The binder covers a patch on a bacterial HicB family protein where strand residues and one face of a helix present a tryptophan and several leucines, with acidic side chains on either side. It is a 72-residue minibinder that meets this surface mainly through its second helix. All structures and effects described here are computed predictions, not measurements, and real binding may differ.

Target sequence: MNTADRYTYRVVWSDEDQEYVGTVAELPSLSWLAADSAEALVGIRRLAADVVKDMEAAGETPPLPLHDRHYSGKFQVRIPPEIHRRLALEAAEDHISLNRLIAARLA

Starting binder sequence: SIEEEIERMAENAVKNPRLFWRFKFILKKMKESGVEFSVEEVIELYLRKGEEYGEEALKAVEERIEELKKLQ

In the starting model, binder N16, R18 and L19 lie against target D17, S31 and L33. Binder W21, R22 and F25 cover the region around target L30, W32 and L47, and binder K28 forms salt bridges with target D50 and D54. Each mutant is made from the current lead, the best design so far, and compared with it.

The first mutant, R22I, replaces an arginine that rests on target W32 and hydrogen-bonds to the backbone of target L33. The mutation is predicted to compromise affinity severely. The model cannot place this binder with confidence, perhaps because isoleucine has no polar group to offer the strand backbone.

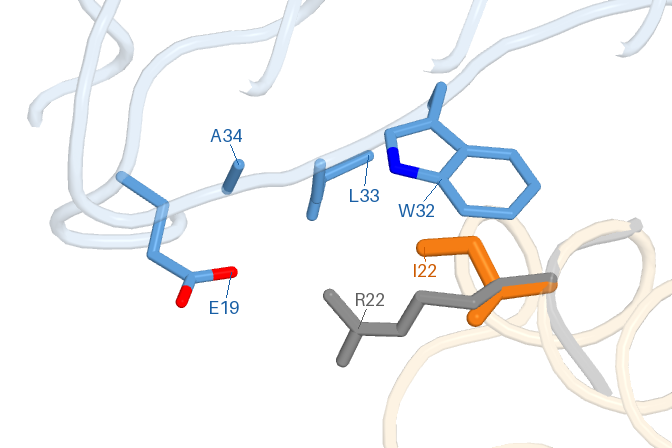
R22I overlaid on the lead's pose, with the old side chain in gray, the new one in orange and target E19, W32, L33 and A34 in blue. The close-ups each come from a single predicted structure, whose polar contacts are dashed; only those that persist from model to model count as bonds in the text.

R18K alters a residue that pairs with target D17, makes a backbone hydrogen bond with target S31 and touches target L33. With this edit, the binder is expected to bind better. Lysine retains all three interactions and also packs against D17, suggesting that its slimmer charged tip fits this acidic edge more closely. The mutant becomes the current lead.

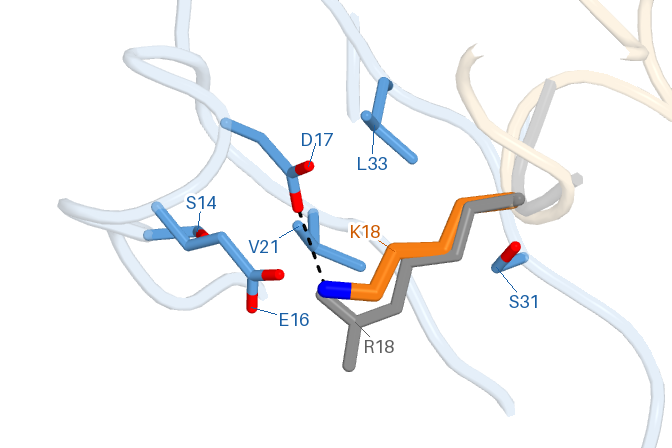
R18K with target E16, D17, S31 and L33.

K29N removes a lysine that forms a salt bridge with target D50. In predicted binding, it falls far short of the current lead, and K29 stays. The asparagine only grazes target R46. The lost charge pair may matter in this particular lead, although the contacts do not fully explain so large a drop.

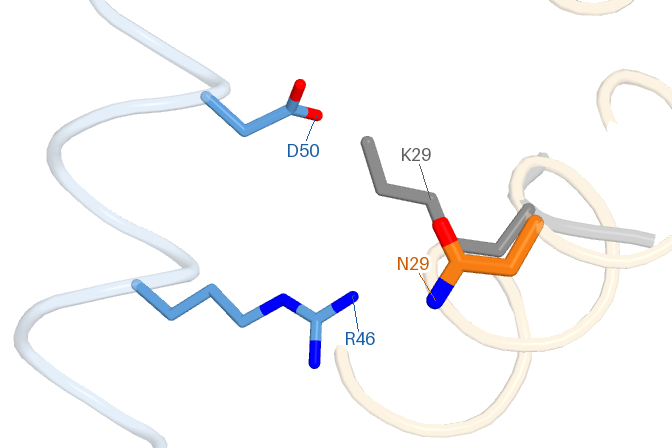
K29N with target R46 and D50.

L19Y puts an aromatic ring in place of a leucine lying against target L33. The model estimates that binding is essentially unchanged, and the edit is not kept. Tyrosine preserves the L33 contact, which is probably what counts, while its new hydrogen bond to target E19 brings no evident gain.

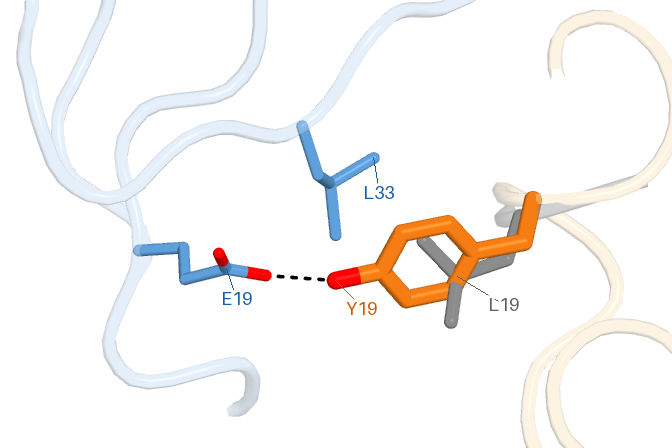
L19Y with target E19 and L33.

K18V exchanges the lysine that engages target D17, S31 and L33 for a small, branched residue. The mutation sharply reduces predicted affinity. No reliable binding arrangement emerges, plausibly because valine has neither the length nor the charge to pair with D17.

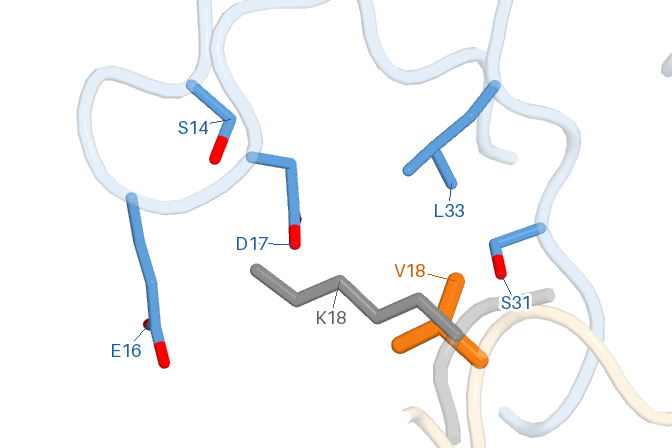
K18V with target E16, D17, S31 and L33.

R22Q substitutes a neutral amide for the arginine on target W32 and the L33 backbone. If this edit is made, the binder is predicted to bind more tightly. Glutamine keeps both contacts, and binder I26 now also settles against W32. The hydrogen bond evidently needs no positive charge, and the smaller side chain may let the helix sit closer. This mutant, carrying R18K/R22Q, becomes the current lead.

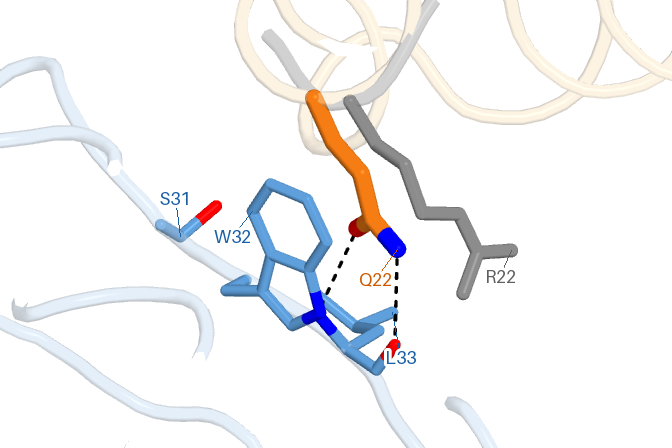
R22Q with target S31, W32 and L33.

K29S shortens a lysine that, in this lead, only brushes target R46 and D50. Its computed binding is about level with the current lead, which is retained. The serine makes no persistent target contact. With the earlier salt bridge already absent, there may be little to lose here, which could explain the contrast with K29N.

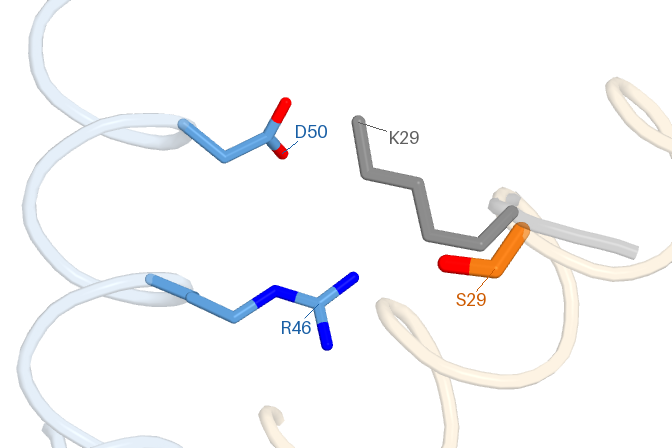
K29S with target R46 and D50.

I26T places a smaller, more polar residue where isoleucine leans on target W32. By the model's estimate, binding hardly changes, and I26 is retained. Threonine makes only glancing contact with W32, so close packing from this position appears dispensable.

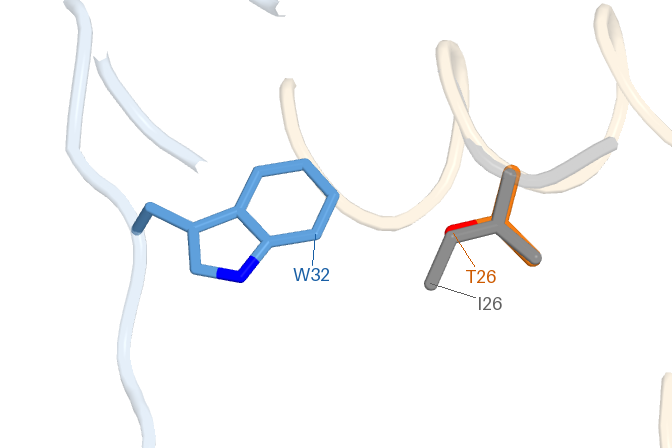
I26T with target W32.

K18N introduces a short amide in place of the lysine that pairs with target D17 and contacts target S31 and L33. The mutation is expected to weaken affinity greatly. The binder's placement becomes uncertain, as with valine. Polarity alone seems a poor substitute for a long side chain that carries positive charge to D17.

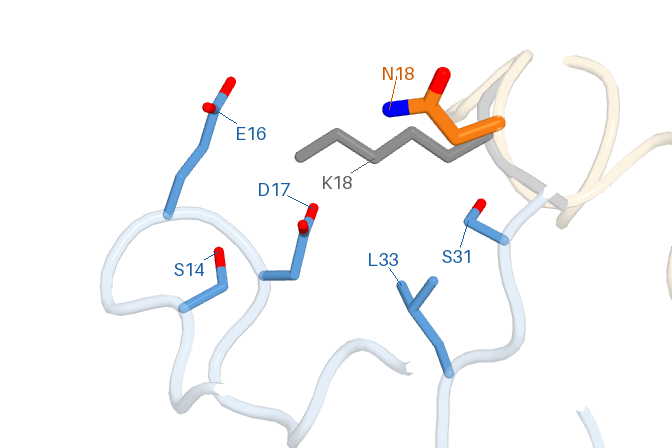
K18N overlaid on the lead's pose, with target D17, S31 and L33.

Q22W enlarges the residue that lies on target W32 and bonds to the L33 backbone. With tryptophan here, the binder is predicted to bind far worse. The model finds no convincing complex, and the likely reason is that a bulky, rigid ring cannot fit beside W32 while reproducing glutamine's hydrogen bond.

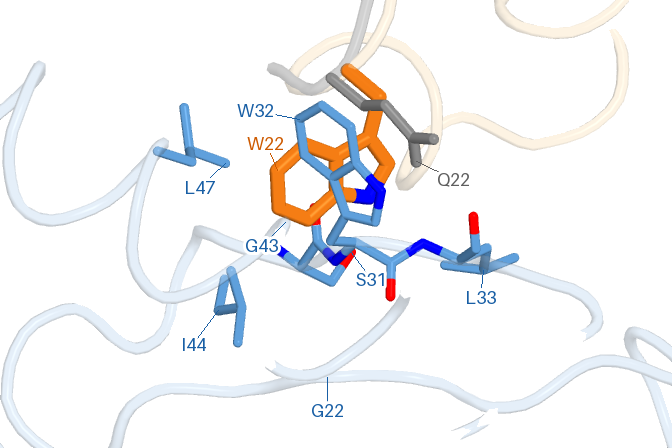
Q22W overlaid on the lead's pose, with target S31, W32, L33 and L47.

W21H reduces the size of the ring that covers target L30 and L47. The mutant roughly matches the current lead in modelled binding and is not carried forward. Histidine touches both leucines, suggesting that a smaller flat ring is enough for this surface.

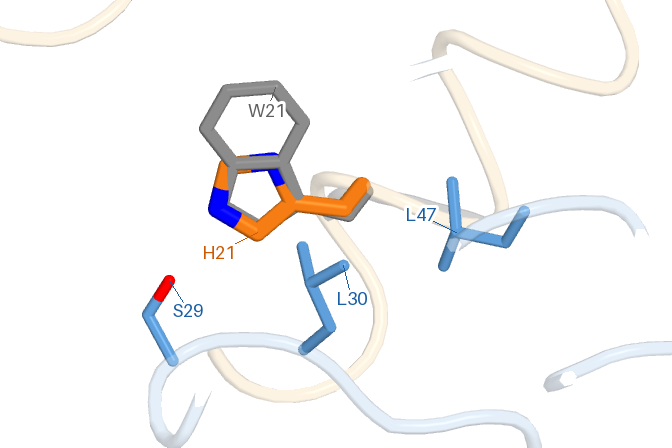
W21H with target S29, L30 and L47.

Q22G removes the side chain that meets target W32 and the L33 backbone. The model estimates that binding is greatly diminished. It gives no dependable docking geometry, presumably because the side-chain packing and hydrogen bond disappear together. Glycine may also destabilize the binder's helix.

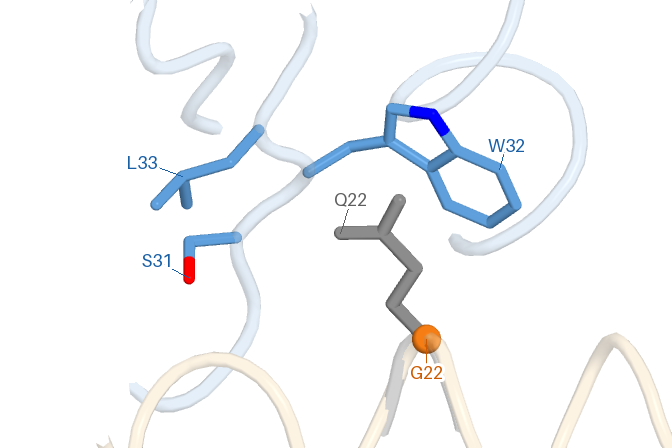
Q22G overlaid on the lead's pose, with target S31, W32 and L33.

L19E swaps the leucine against target L33 for an acidic residue. The mutation is predicted to cost much of the affinity. The binder no longer has a well-defined position. Unlike leucine or tyrosine, glutamate offers L33 little nonpolar surface, and it may be repelled by the target's nearby E19.

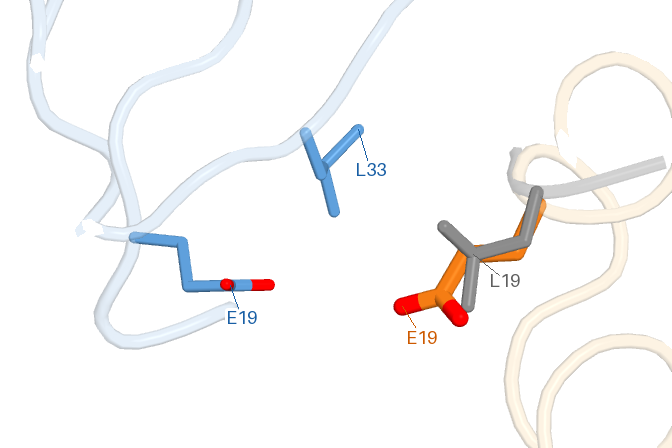
L19E overlaid on the lead's pose, with target E19 and L33.

K29E reverses the charge of the lysine that lightly touches target R46 and D50. With this edit, the binder is expected to bind about equally well, so the lead stands. Glutamate forms a salt bridge with R46, but such a pair at the rim of an interface may barely repay the cost of displacing water.

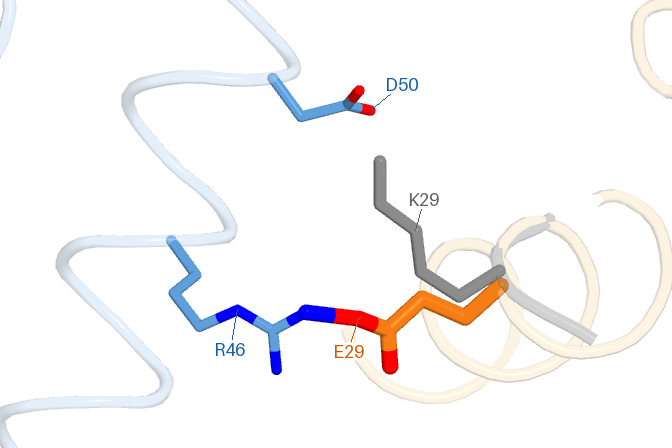
K29E with target R46 and D50.

W21K replaces the ring on target L30 and L47 with a flexible, charged chain. Set against the current lead, it is predicted to underperform by a wide margin. The model cannot settle on a bound arrangement, probably because lysine lacks the flat face that tryptophan and histidine present to the leucines.

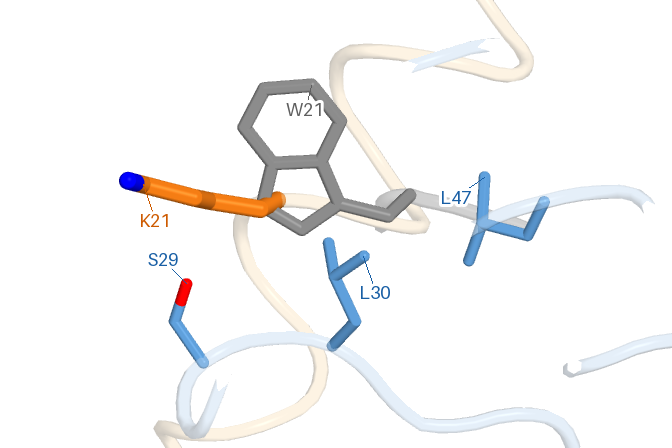
W21K with target S29, L30 and L47.

F25K changes a phenylalanine that sits among target W32, R46, L47 and D50. The model estimates a large loss of binding. No trustworthy complex results. Although D50 could offer lysine a charge partner, this site seems to depend on a ring filling the space between the target's strand and helix.

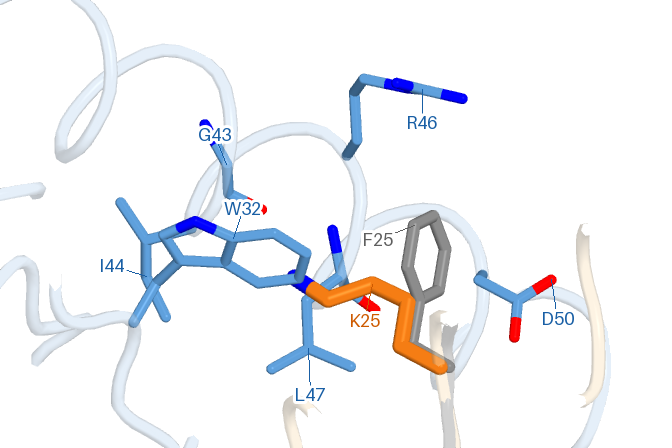
F25K overlaid on the lead's pose, with target W32, R46, L47 and D50.

W21I puts a branched aliphatic residue in place of the tryptophan on target L30 and L47. The mutation strongly compromises computed affinity. The binder shifts, and isoleucine finds no lasting contact. Binder K18 loses its backbone hydrogen bond with target S31, and binder K28 its packing against target D50. Hydrophobicity alone appears insufficient, and a ring here may help hold the whole helix in register.

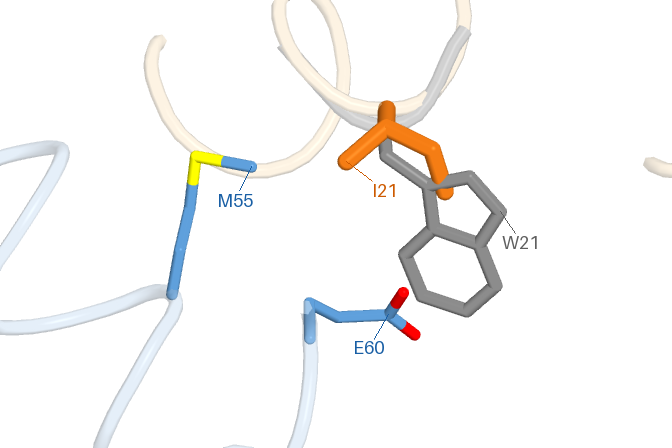
W21I with the lead overlaid on the mutant's pose, showing target M55 and E60.

F25I trades the ring contacting target W32, R46, L47 and D50 for a smaller nonpolar side chain. If this edit is made, the binder is predicted to bind much more weakly. Isoleucine reaches only W32. Binder I26 leaves W32, and binder K28 loses both its packing and its salt bridge with D50, although binder W21 gains a hydrogen bond to the backbone of target S29. Isoleucine is probably too short to span the strand and helix.

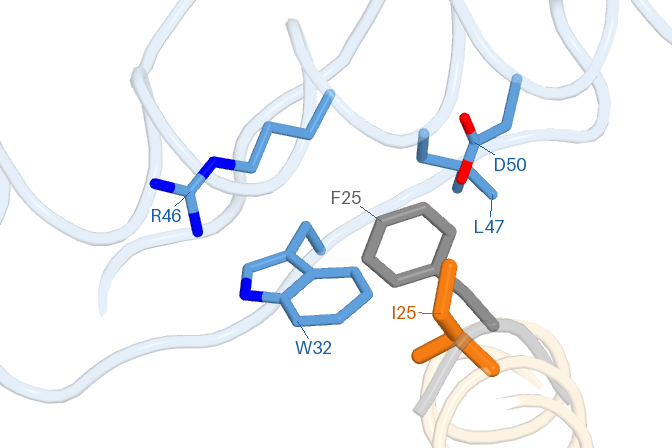
F25I with target W32, R46, L47 and D50.

Q22V places valine where glutamine contacts target W32 and the L33 backbone. In predicted binding, it ranks far below the current lead. Its position on the target is unresolved, as with isoleucine at this site, which is consistent with a need for a slender side chain with a hydrogen-bonding tip.

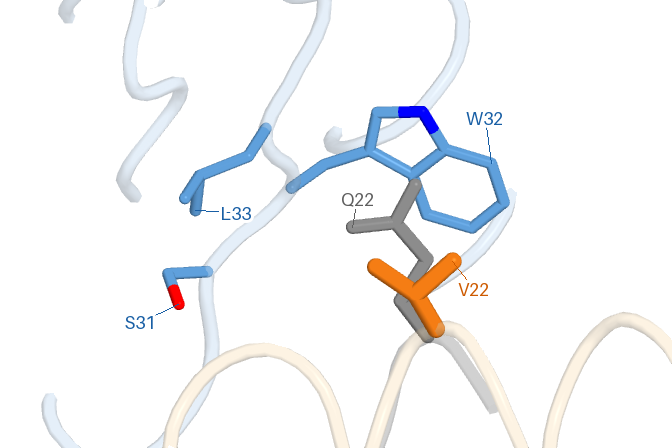
Q22V overlaid on the lead's pose, with target S31, W32 and L33.

The best design overall carries R18K/R22Q. It is predicted to bind far better than the starting design, and its interface is modelled with confidence.

Final binder sequence: SIEEEIERMAENAVKNPKLFWQFKFILKKMKESGVEFSVEEVIELYLRKGEEYGEEALKAVEERIEELKKLQ

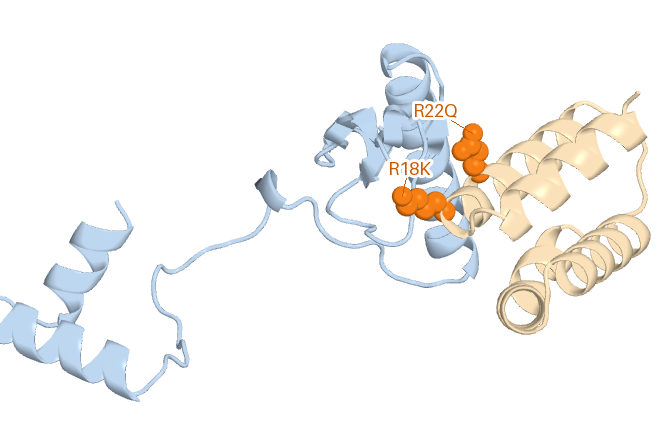
The whole final complex, with the target in pale blue, the binder in pale orange and the side chains changed by R18K/R22Q as orange spheres.

Against this target, the predictions favor a helix whose interface is carried by binder positions 18, 19, 21, 22 and 25. Position 18 calls for a long, positive side chain to pair with target D17, with lysine preferred to arginine. Position 19 needs nonpolar surface against target L33, which leucine or tyrosine supplies. Position 21 suits a flat ring, tryptophan or histidine, over target L30 and L47. Position 22 needs a flexible hydrogen-bond donor that lies on target W32 and reaches the L33 backbone, with glutamine preferred to arginine. At position 25, phenylalanine is the best of the residues tried for bridging target W32 and the helix bearing R46, L47 and D50.

Binder N16 and K28 add polar contacts at the two acidic ends of the patch, although neither is tested by an edit. With Q22 in place, threonine at 26 and serine or glutamate at 29 are tolerated without predicted gain, whereas asparagine at 29 fares badly in the earlier lead with R22. The predictions argue against short neutral residues at 18, an acid at 19, lysine or isoleucine in place of the rings at 21 and 25, and glycine, tryptophan or β-branched residues at 22.